A tryptophan, followed directly by a phenylalanine, marked one loop of the site on phospholipase A2 from Arctia plantaginis. Beside this aromatic pair lay a helical surface of mixed polar and hydrophobic residues.

Target sequence: MMNLCTKWCGAGNIADGYEDLGTEIEADMCCRDHDNCPEVIPGGETRHNLTNTVFYSRLSCHCDNTFHRCLKSADTRAANIIGNIYFNALQTKCYRKDYPILKCTKRGGWFNTKCLAYSYDTKAEQQYQWFDVKEF

Starting nanobody: QVQLQESGGGLVQPGGSLRLSCIASGRTSDIYAVGWFRQVPGKERTFVSGIHLFLDSTYYVNSVKGRFTISRDRAKNTVYLQMNSLKPEDTAVYYCAARDVYTNDAYWGQGTQVTVSS

A model of the two together, with the target as the first chain:
């Protein structure tokens, strides 16, 4: 399954992908960097004892945070559309190795369903786990 | 621009049901989320239920889970809120709101009154 970011940045089928490259180069650079993230769990696959249950790829929080910053810095119409879809509409998650999560301590987002802050069991061994992506 | 029109409100007895509709017109293809909010006079609007249109992911505030169901008809550009087992505390003006992919600003409807009285 292709990354949905790739579809929006002109890697998938569009009316004319060549027309978009010249006017959206900043957003395209963000998407290409994001697509080159080596830390990925493809749709339906299990890695690090984490199963990605959606049809699209999920990436490390490092790559997603970098993507978030890149799109915000570009601040173009395309970057904002991509950011809203990826971070707000998809309700996706990212993964990283960290102390086990005890609970969500702060919620946000338009529907108040996104976890903005977590508490951790710092006495346990770190493990890979899922986190909500930042709001865009 | 997007315009939203609510309908389906009214007066109902406790335990009754209503179905609210939110019809969208204009540039509706750019909308990624629709939510229902409610407001009692003198208080802030509060979230009730929402739907993200890409995967049809649905969300509910705890006080309405199991009683309310949000759904949508893509062909009619309409989002529904089925409200069952209504209680007097559900009395409010219900607003639908939508967000598009260009900004995080919301478009709001004008609201529909729901009154649940004994």
């Amino acid at each position: 399954m292709m990354n949905l970011c790739t579809k929006w940045c002109g890697a998938g089928n569009i009316a004319d992908g060549y027309e978009d490259l010249g006017t959206e180069i900043e957003a395209d650079m963000c998407c290409r960097d994001h697509d080159n993230c080596p830390e990925v769990i493809p749709g339906g696959e299990t890695r690090h004892n984490l199963t990605n249950t959606v049809f699209y790829s999920r990436l490390s929080c490092h790559c997603d945070n970098t993507f978030h910053r890149c799109l915000k810095s570009a601040d173009t119409r395309a970057a904002n559309i991509i950011g809203n879809i990826y971070f707000n509409a998809l309700q996706t998650k990212c993964y990283r190795k960290d102390y086990p999560i005890l609970k969500c301590t702060k919620r946000g987002g338009w529907f108040n369903t996104k976890c903005l802050a977590y508490s951790y069991d710092t006495k346990a061994e770190q493990q890979y786990q899922w986190f909500d992506v930042k709001e865009f | 621009q997007v315009q939203l029109q609510e309908s389906g409100g009214g007066l109902v007895q406790p335990g009754g049901s209503l179905r609210l509709s939110c019809i969208a017109s204009g540039r509706t293809s750019d909308i990624y989320a629709v939510g229902w909010f409610r407001q009692v006079p003198g208080k802030e609007r509060t979230f009730v239920s929402g739907i993200h249109l890409f995967l049809d992911s649905t969300y509910y505030v705890n006080s309405v889970k199991g009683r309310f169901t949000i759904s949508r008809d893509r062909a009619k550009n309409t989002v529904y809120l089925q409200m069952n087992s209504l209680k007097p505390e559900d009395t409010a003006v219900y607003y639908c709101a939508a967000r598009d992919v260009y900004t995080n600003d919301a478009y709001w409807g004008q609201g529909t009154q729901v009154t649940v009285s004994s």

Both chains are numbered sequentially, without an antibody scheme. The structures and binding effects described here were computed, and only experiments could confirm them.

At the outset, the nanobody's A33, F37, A97, R99 and A106 surrounded target W110, while its F47, H52 and Y59 met target F111. The tip of CDR3 lay against the helical surface. Each mutant was built on the incumbent, the best design so far, and compared with it.

## Y59W/Y102S

Y59W/Y102S ranked lower than the starting design. In CDR2, tryptophan preserved the packing against target Q91, F111 and T113 but lost tyrosine's hydrogen bond to Q91. In CDR3, the short serine still touched target I81 but no longer reached R77. Either loss could have mattered.

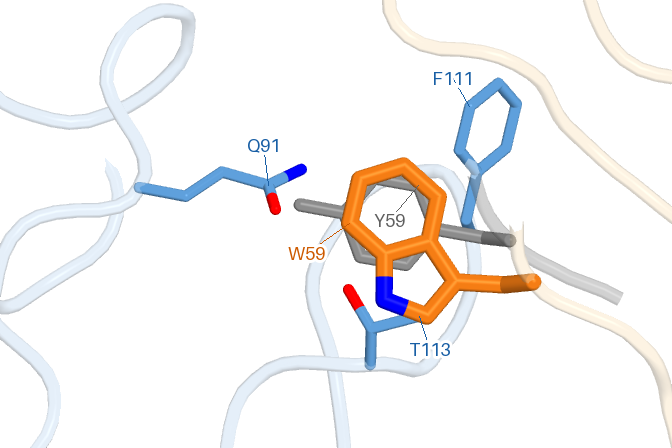
Y59W beside target Q91, F111 and T113, with the old side chain gray, the new one orange and target residues blue. The close-ups each come from a single predicted structure, whose polar contacts are dashed; only those that persist from model to model count as bonds in the text.

## A97N/Y102F

A97N/Y102F was predicted to diminish binding sharply. No reliable complex emerged, so any explanation is tentative. Asparagine put a larger, polar group where CDR3's A97 had met target W110, and phenylalanine removed the hydroxyl from a ring that had rested on target R77 and I81.

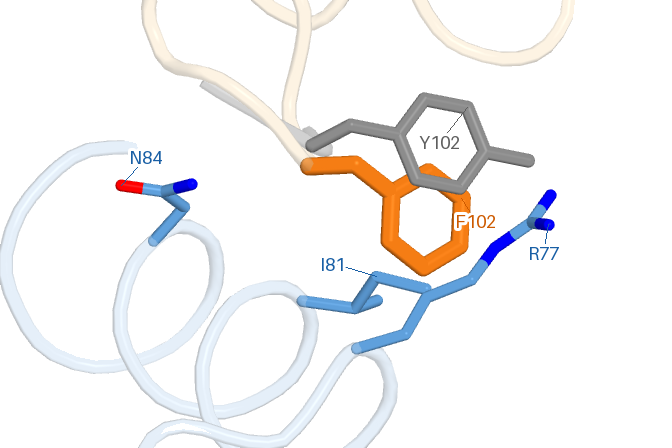
Y102F, laid onto the earlier pose, near target R77, I81 and N84.

## F54L/A97V

F54L/A97V brought a predicted loss. Binder F54, in CDR2, had leaned on target L90, but the mutant's placement was uncertain. Valine, like asparagine, may have been too large beside target W110, although the leucine could also have been responsible.

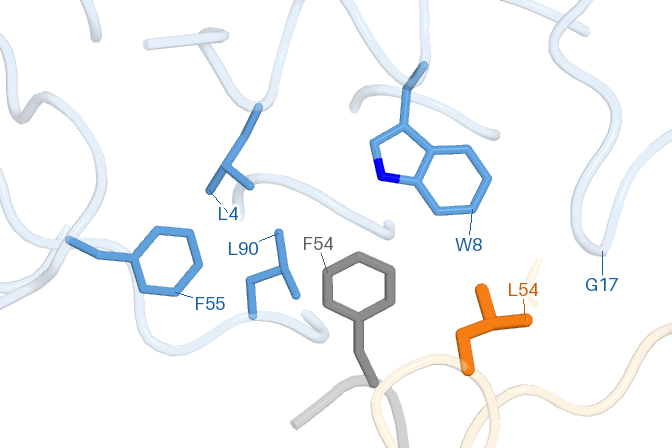
F54L with target L4, W8, G17, F55 and L90.

## V101I/N104S

V101I/N104S, both in CDR3, was expected to enhance affinity and became the incumbent. Isoleucine kept valine's hydrophobic contact with target I85, though not its links to I81 and N84. Serine gave up hydrogen bonds to target N88 and the F136 backbone. Binder F54 gained contact with target F55, but the contacts overall did not explain the improvement.

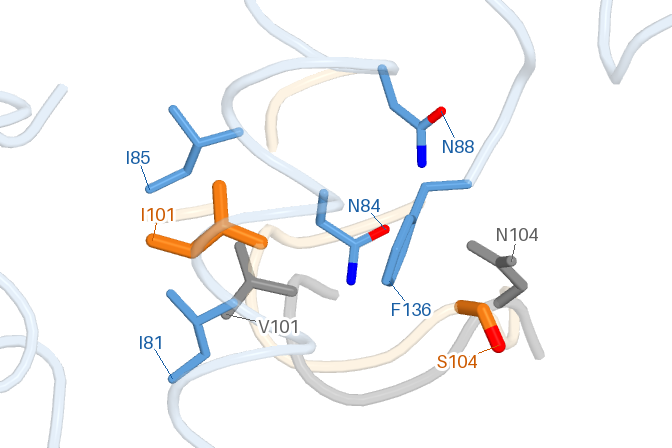
V101I/N104S with target I81, N84, I85, N88 and F136.

## A33V/T103S

A33V/T103S ranked below the new incumbent. Valine in CDR1 touched target W110 and F111 as alanine had, and CDR3 position 103 still only grazed target N84. However, binder H52 left F111, and binder F54 left target F55 and L90. The branched valine may have shifted the neighbouring CDR2.

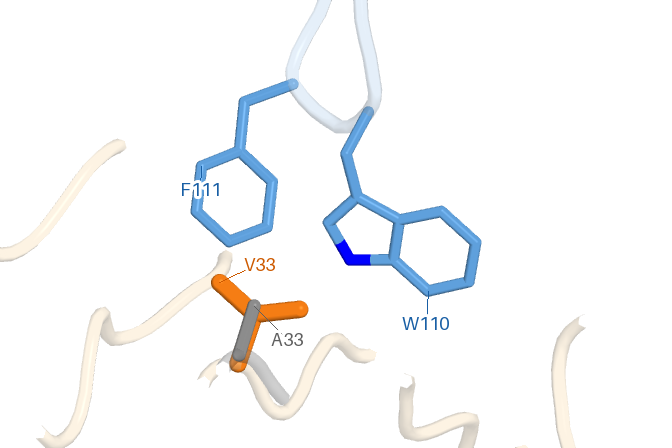
A33V against target W110 and F111.

## R99G/I101R

With R99G/I101R, predicted affinity fell steeply, and the complex could not be modelled with confidence. Glycine removed the long CDR3 side chain that had lain against target W110. Arginine introduced a charge where isoleucine had met the nonpolar target I85. Both were plausible liabilities.

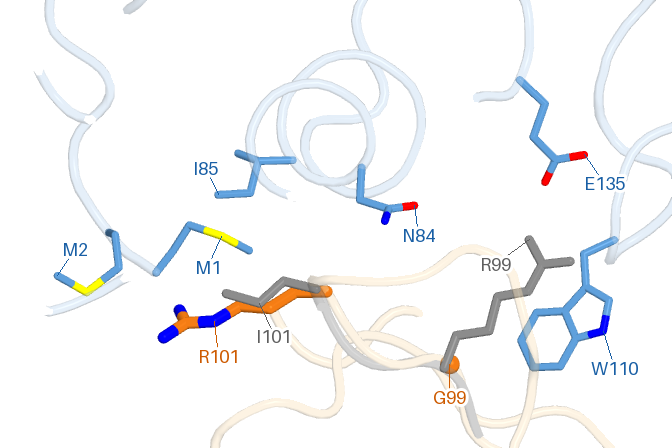
R99G/I101R, laid onto the earlier pose, with target M1, M2, N84, I85, W110 and E135.

## A33Y/I101A

A33Y/I101A ranked far lower, also without a dependable structure. Tyrosine probably needed more room than alanine's place beside target W110 and F111 allowed. At position 101, alanine offered little hydrophobic surface to target I85.

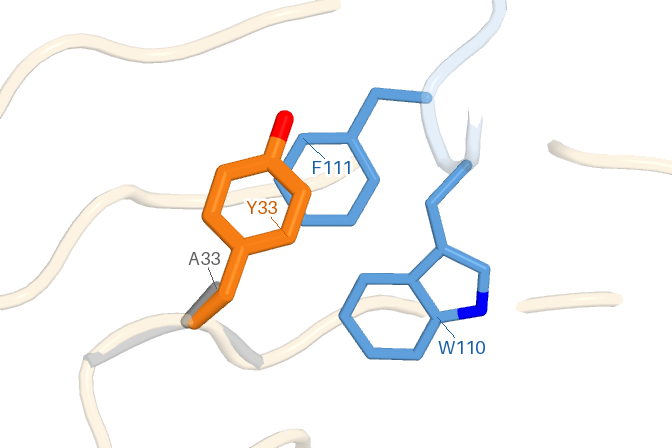
A33Y, laid onto the earlier pose, beside target W110 and F111.

## Y32T/G50P

A large predicted loss followed Y32T/G50P, whose binding geometry remained unresolved. Threonine removed the CDR1 ring that had covered target N88 and A89. Binder G50 had only brushed target F111, but proline restricts the backbone and might have distorted the base of CDR2.

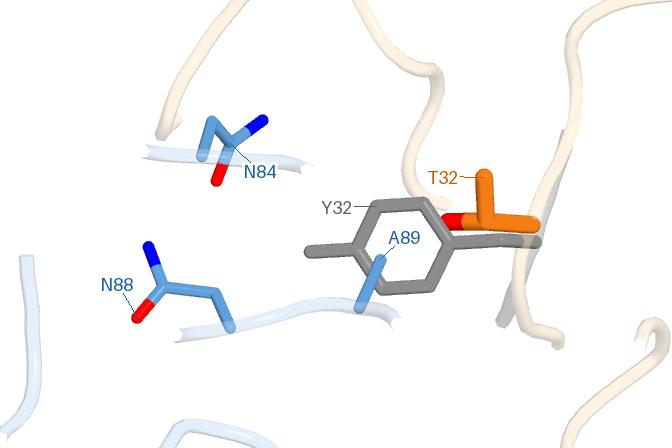
Y32T near target N84, N88 and A89.

## F54M/T103V

F54M/T103V left predicted binding about unchanged, and the incumbent stayed. Methionine made no lasting contact where phenylalanine had touched target M1, F55 and L90. Binder V103 formed a backbone hydrogen bond to target N84, and binder H52 bonded to the target's A89 backbone. Either these gains compensated or the ring contributed little.

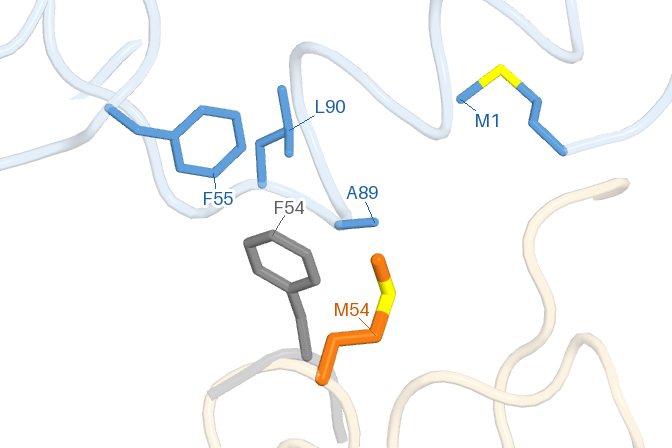
F54M with target M1, F55, A89 and L90.

## A33G/A97G

A33G/A97G was predicted to boost binding and was carried forward. Both alanines had pressed on target W110, and A33 also on F111, whereas the glycines scarcely touched them. Binder Y32 now reached F111, framework F47 reached target N112, and binder H52 bonded to the target's A89 backbone. Removing two methyl groups may have let the aromatic loop settle more comfortably, consistent with the lower ranks of mutants enlarged at either position.

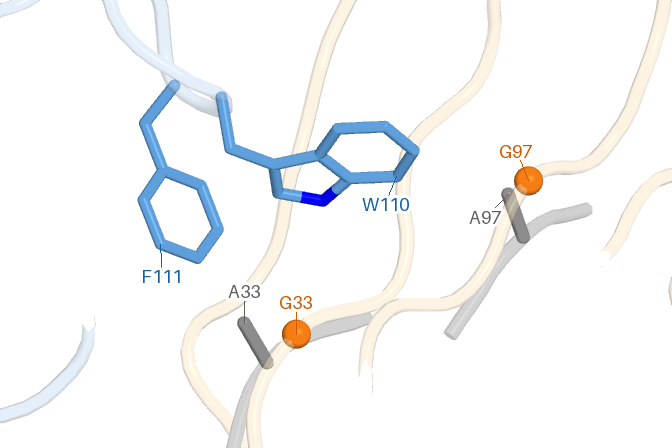
A33G/A97G beside target W110 and F111.

## Y102E/S104D

Y102E/S104D was expected to reduce affinity greatly. This was despite a new salt bridge from glutamate to target R77 and a hydrogen bond from aspartate to target N88. Binder R99 lost its salt bridge with target E135, and binder Y32 left target N88 and F111. Two added carboxylates in CDR3 may have cost more, in shed water and disturbed neighbours, than their bonds repaid.

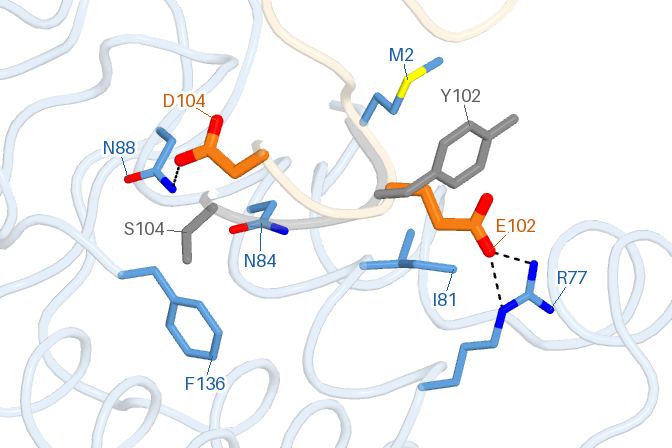
Y102E/S104D with target M2, R77, I81, N84, N88 and F136.

## V34P/Y102L

V34P/Y102L also ranked much lower. Leucine touched target R77 but lacked tyrosine's contacts with M2 and I81. Position 34 in CDR1 had little direct contact, yet proline may have reshaped the backbone there: binder G33 gained a hydrogen bond to target W110, while the three contacts gained with the glycines disappeared.

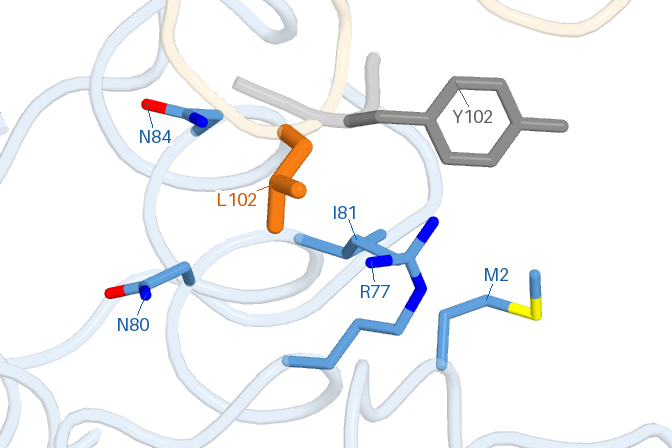
Y102L with target M2, R77, N80, I81 and N84.

## H52V/Y59F

For H52V/Y59F, the prediction was diminished binding. Both new CDR2 side chains still met target F111, but valine could not reproduce histidine's hydrogen bond to the target's A89 backbone, nor phenylalanine the hydroxyl's bond to Q91. Binder Y32 also withdrew from target N88 and F111. Hydrophobic contact apparently did not make up for these losses.

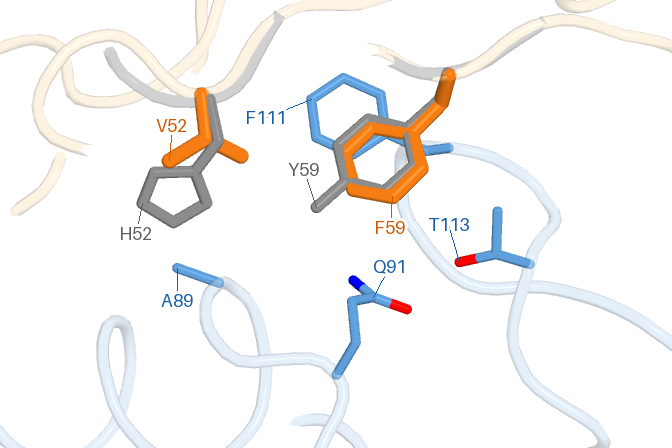
H52V/Y59F near target A89, Q91, F111 and T113, with the old binder laid onto the new pose.

## I51A/H52N

I51A/H52N gave a predicted gain and replaced the incumbent. Asparagine retained both the bond to the target's A89 backbone and the F111 contact, suggesting that a compact hydrogen-bond donor suited this CDR2 position. Position 51 remained marginal to F111, though alanine may have acted indirectly. Binder Y32 gained a hydrogen bond to target N88, and binder F54 settled on target I85 and A89. Binder Y59 lost its bond to target Q91, which therefore seemed dispensable.

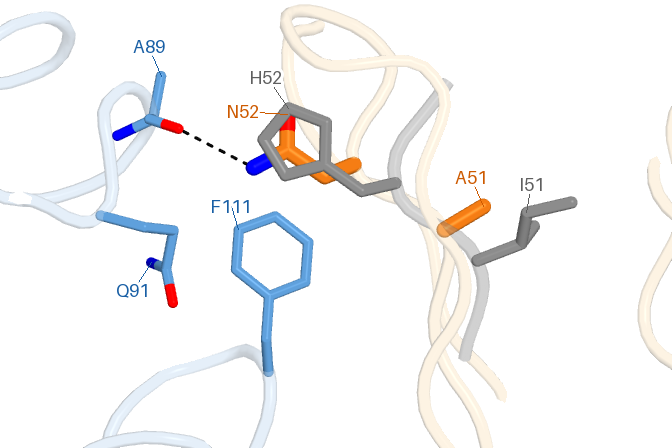
I51A/H52N with target A89, Q91 and F111.

## A98V/T103A

A98V/T103A, in CDR3, ranked lower. Position 98 still only skimmed target W110, position 103 kept its backbone bond to target N84, and binder I101 regained contact with target I85. These contacts offered no reason for the decline.

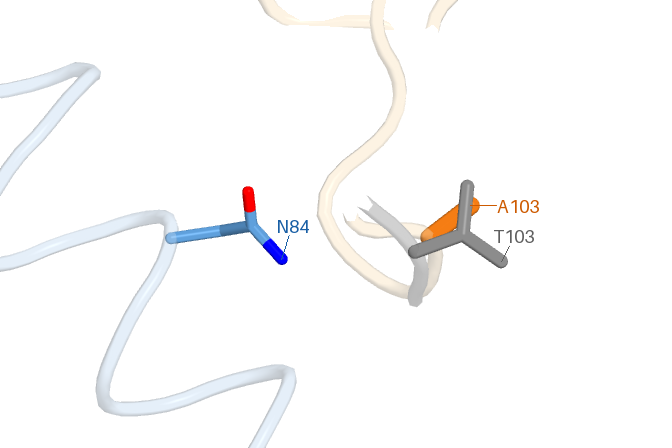
T103A beside target N84.

## V34M/S57T

V34M/S57T made no appreciable difference to predicted affinity and was not retained. Methionine, like valine, was peripheral to target W110, and neither serine nor threonine at CDR2 position 57 engaged the target consistently.

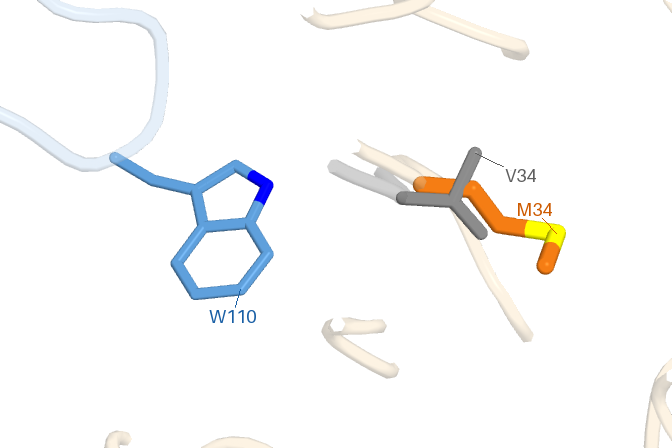
V34M near target W110.

## What the site favored

The best design combined A33G/I51A/H52N/A97G/V101I/N104S. It ranked far higher than the start, and its interface was predicted with confidence.

Final nanobody: QVQLQESGGGLVQPGGSLRLSCIASGRTSDIYGVGWFRQVPGKERTFVSGANLFLDSTYYVNSVKGRFTISRDRAKNTVYLQMNSLKPEDTAVYYCGARDIYTSDAYWGQGTQVTVSS

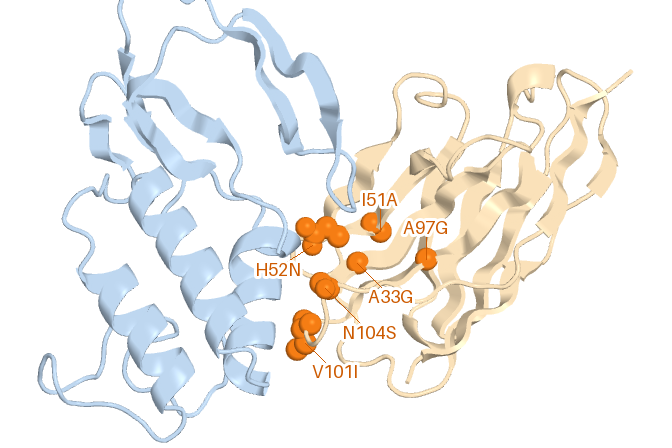
The final complex, with the target pale blue, the binder pale orange and side chains that differ from the start as orange spheres.

Because mutations came in pairs, individual preferences remain inferences. Above all, the predictions favored room for target W110 and F111: glycines at binder positions 33 and 97, within an aromatic lining. Binder F37 and W108, with R99 and A106, enclosed W110, while Y32, F47 and Y59 met F111. R99 also paired its charge with target E135.

Along the helical surface, the predictions favored a tyrosine at binder 32 to cover and hydrogen-bond target N88, and a small polar donor at 52 for the target's A89 backbone. They favored a branched hydrophobic residue at 101 near target I81 and I85, and tyrosine at 102, whose ring and hydroxyl both engaged target R77. Target N84 was held largely through CDR3 backbone bonds, while binder 104 needed no more than serine.

The changes to avoid, judging by the lower-ranked mutants, were bulk at 33 or 97, proline at 34 or 50, replacement of Y102, and new charges at the CDR3 tip, even when they offered a salt bridge.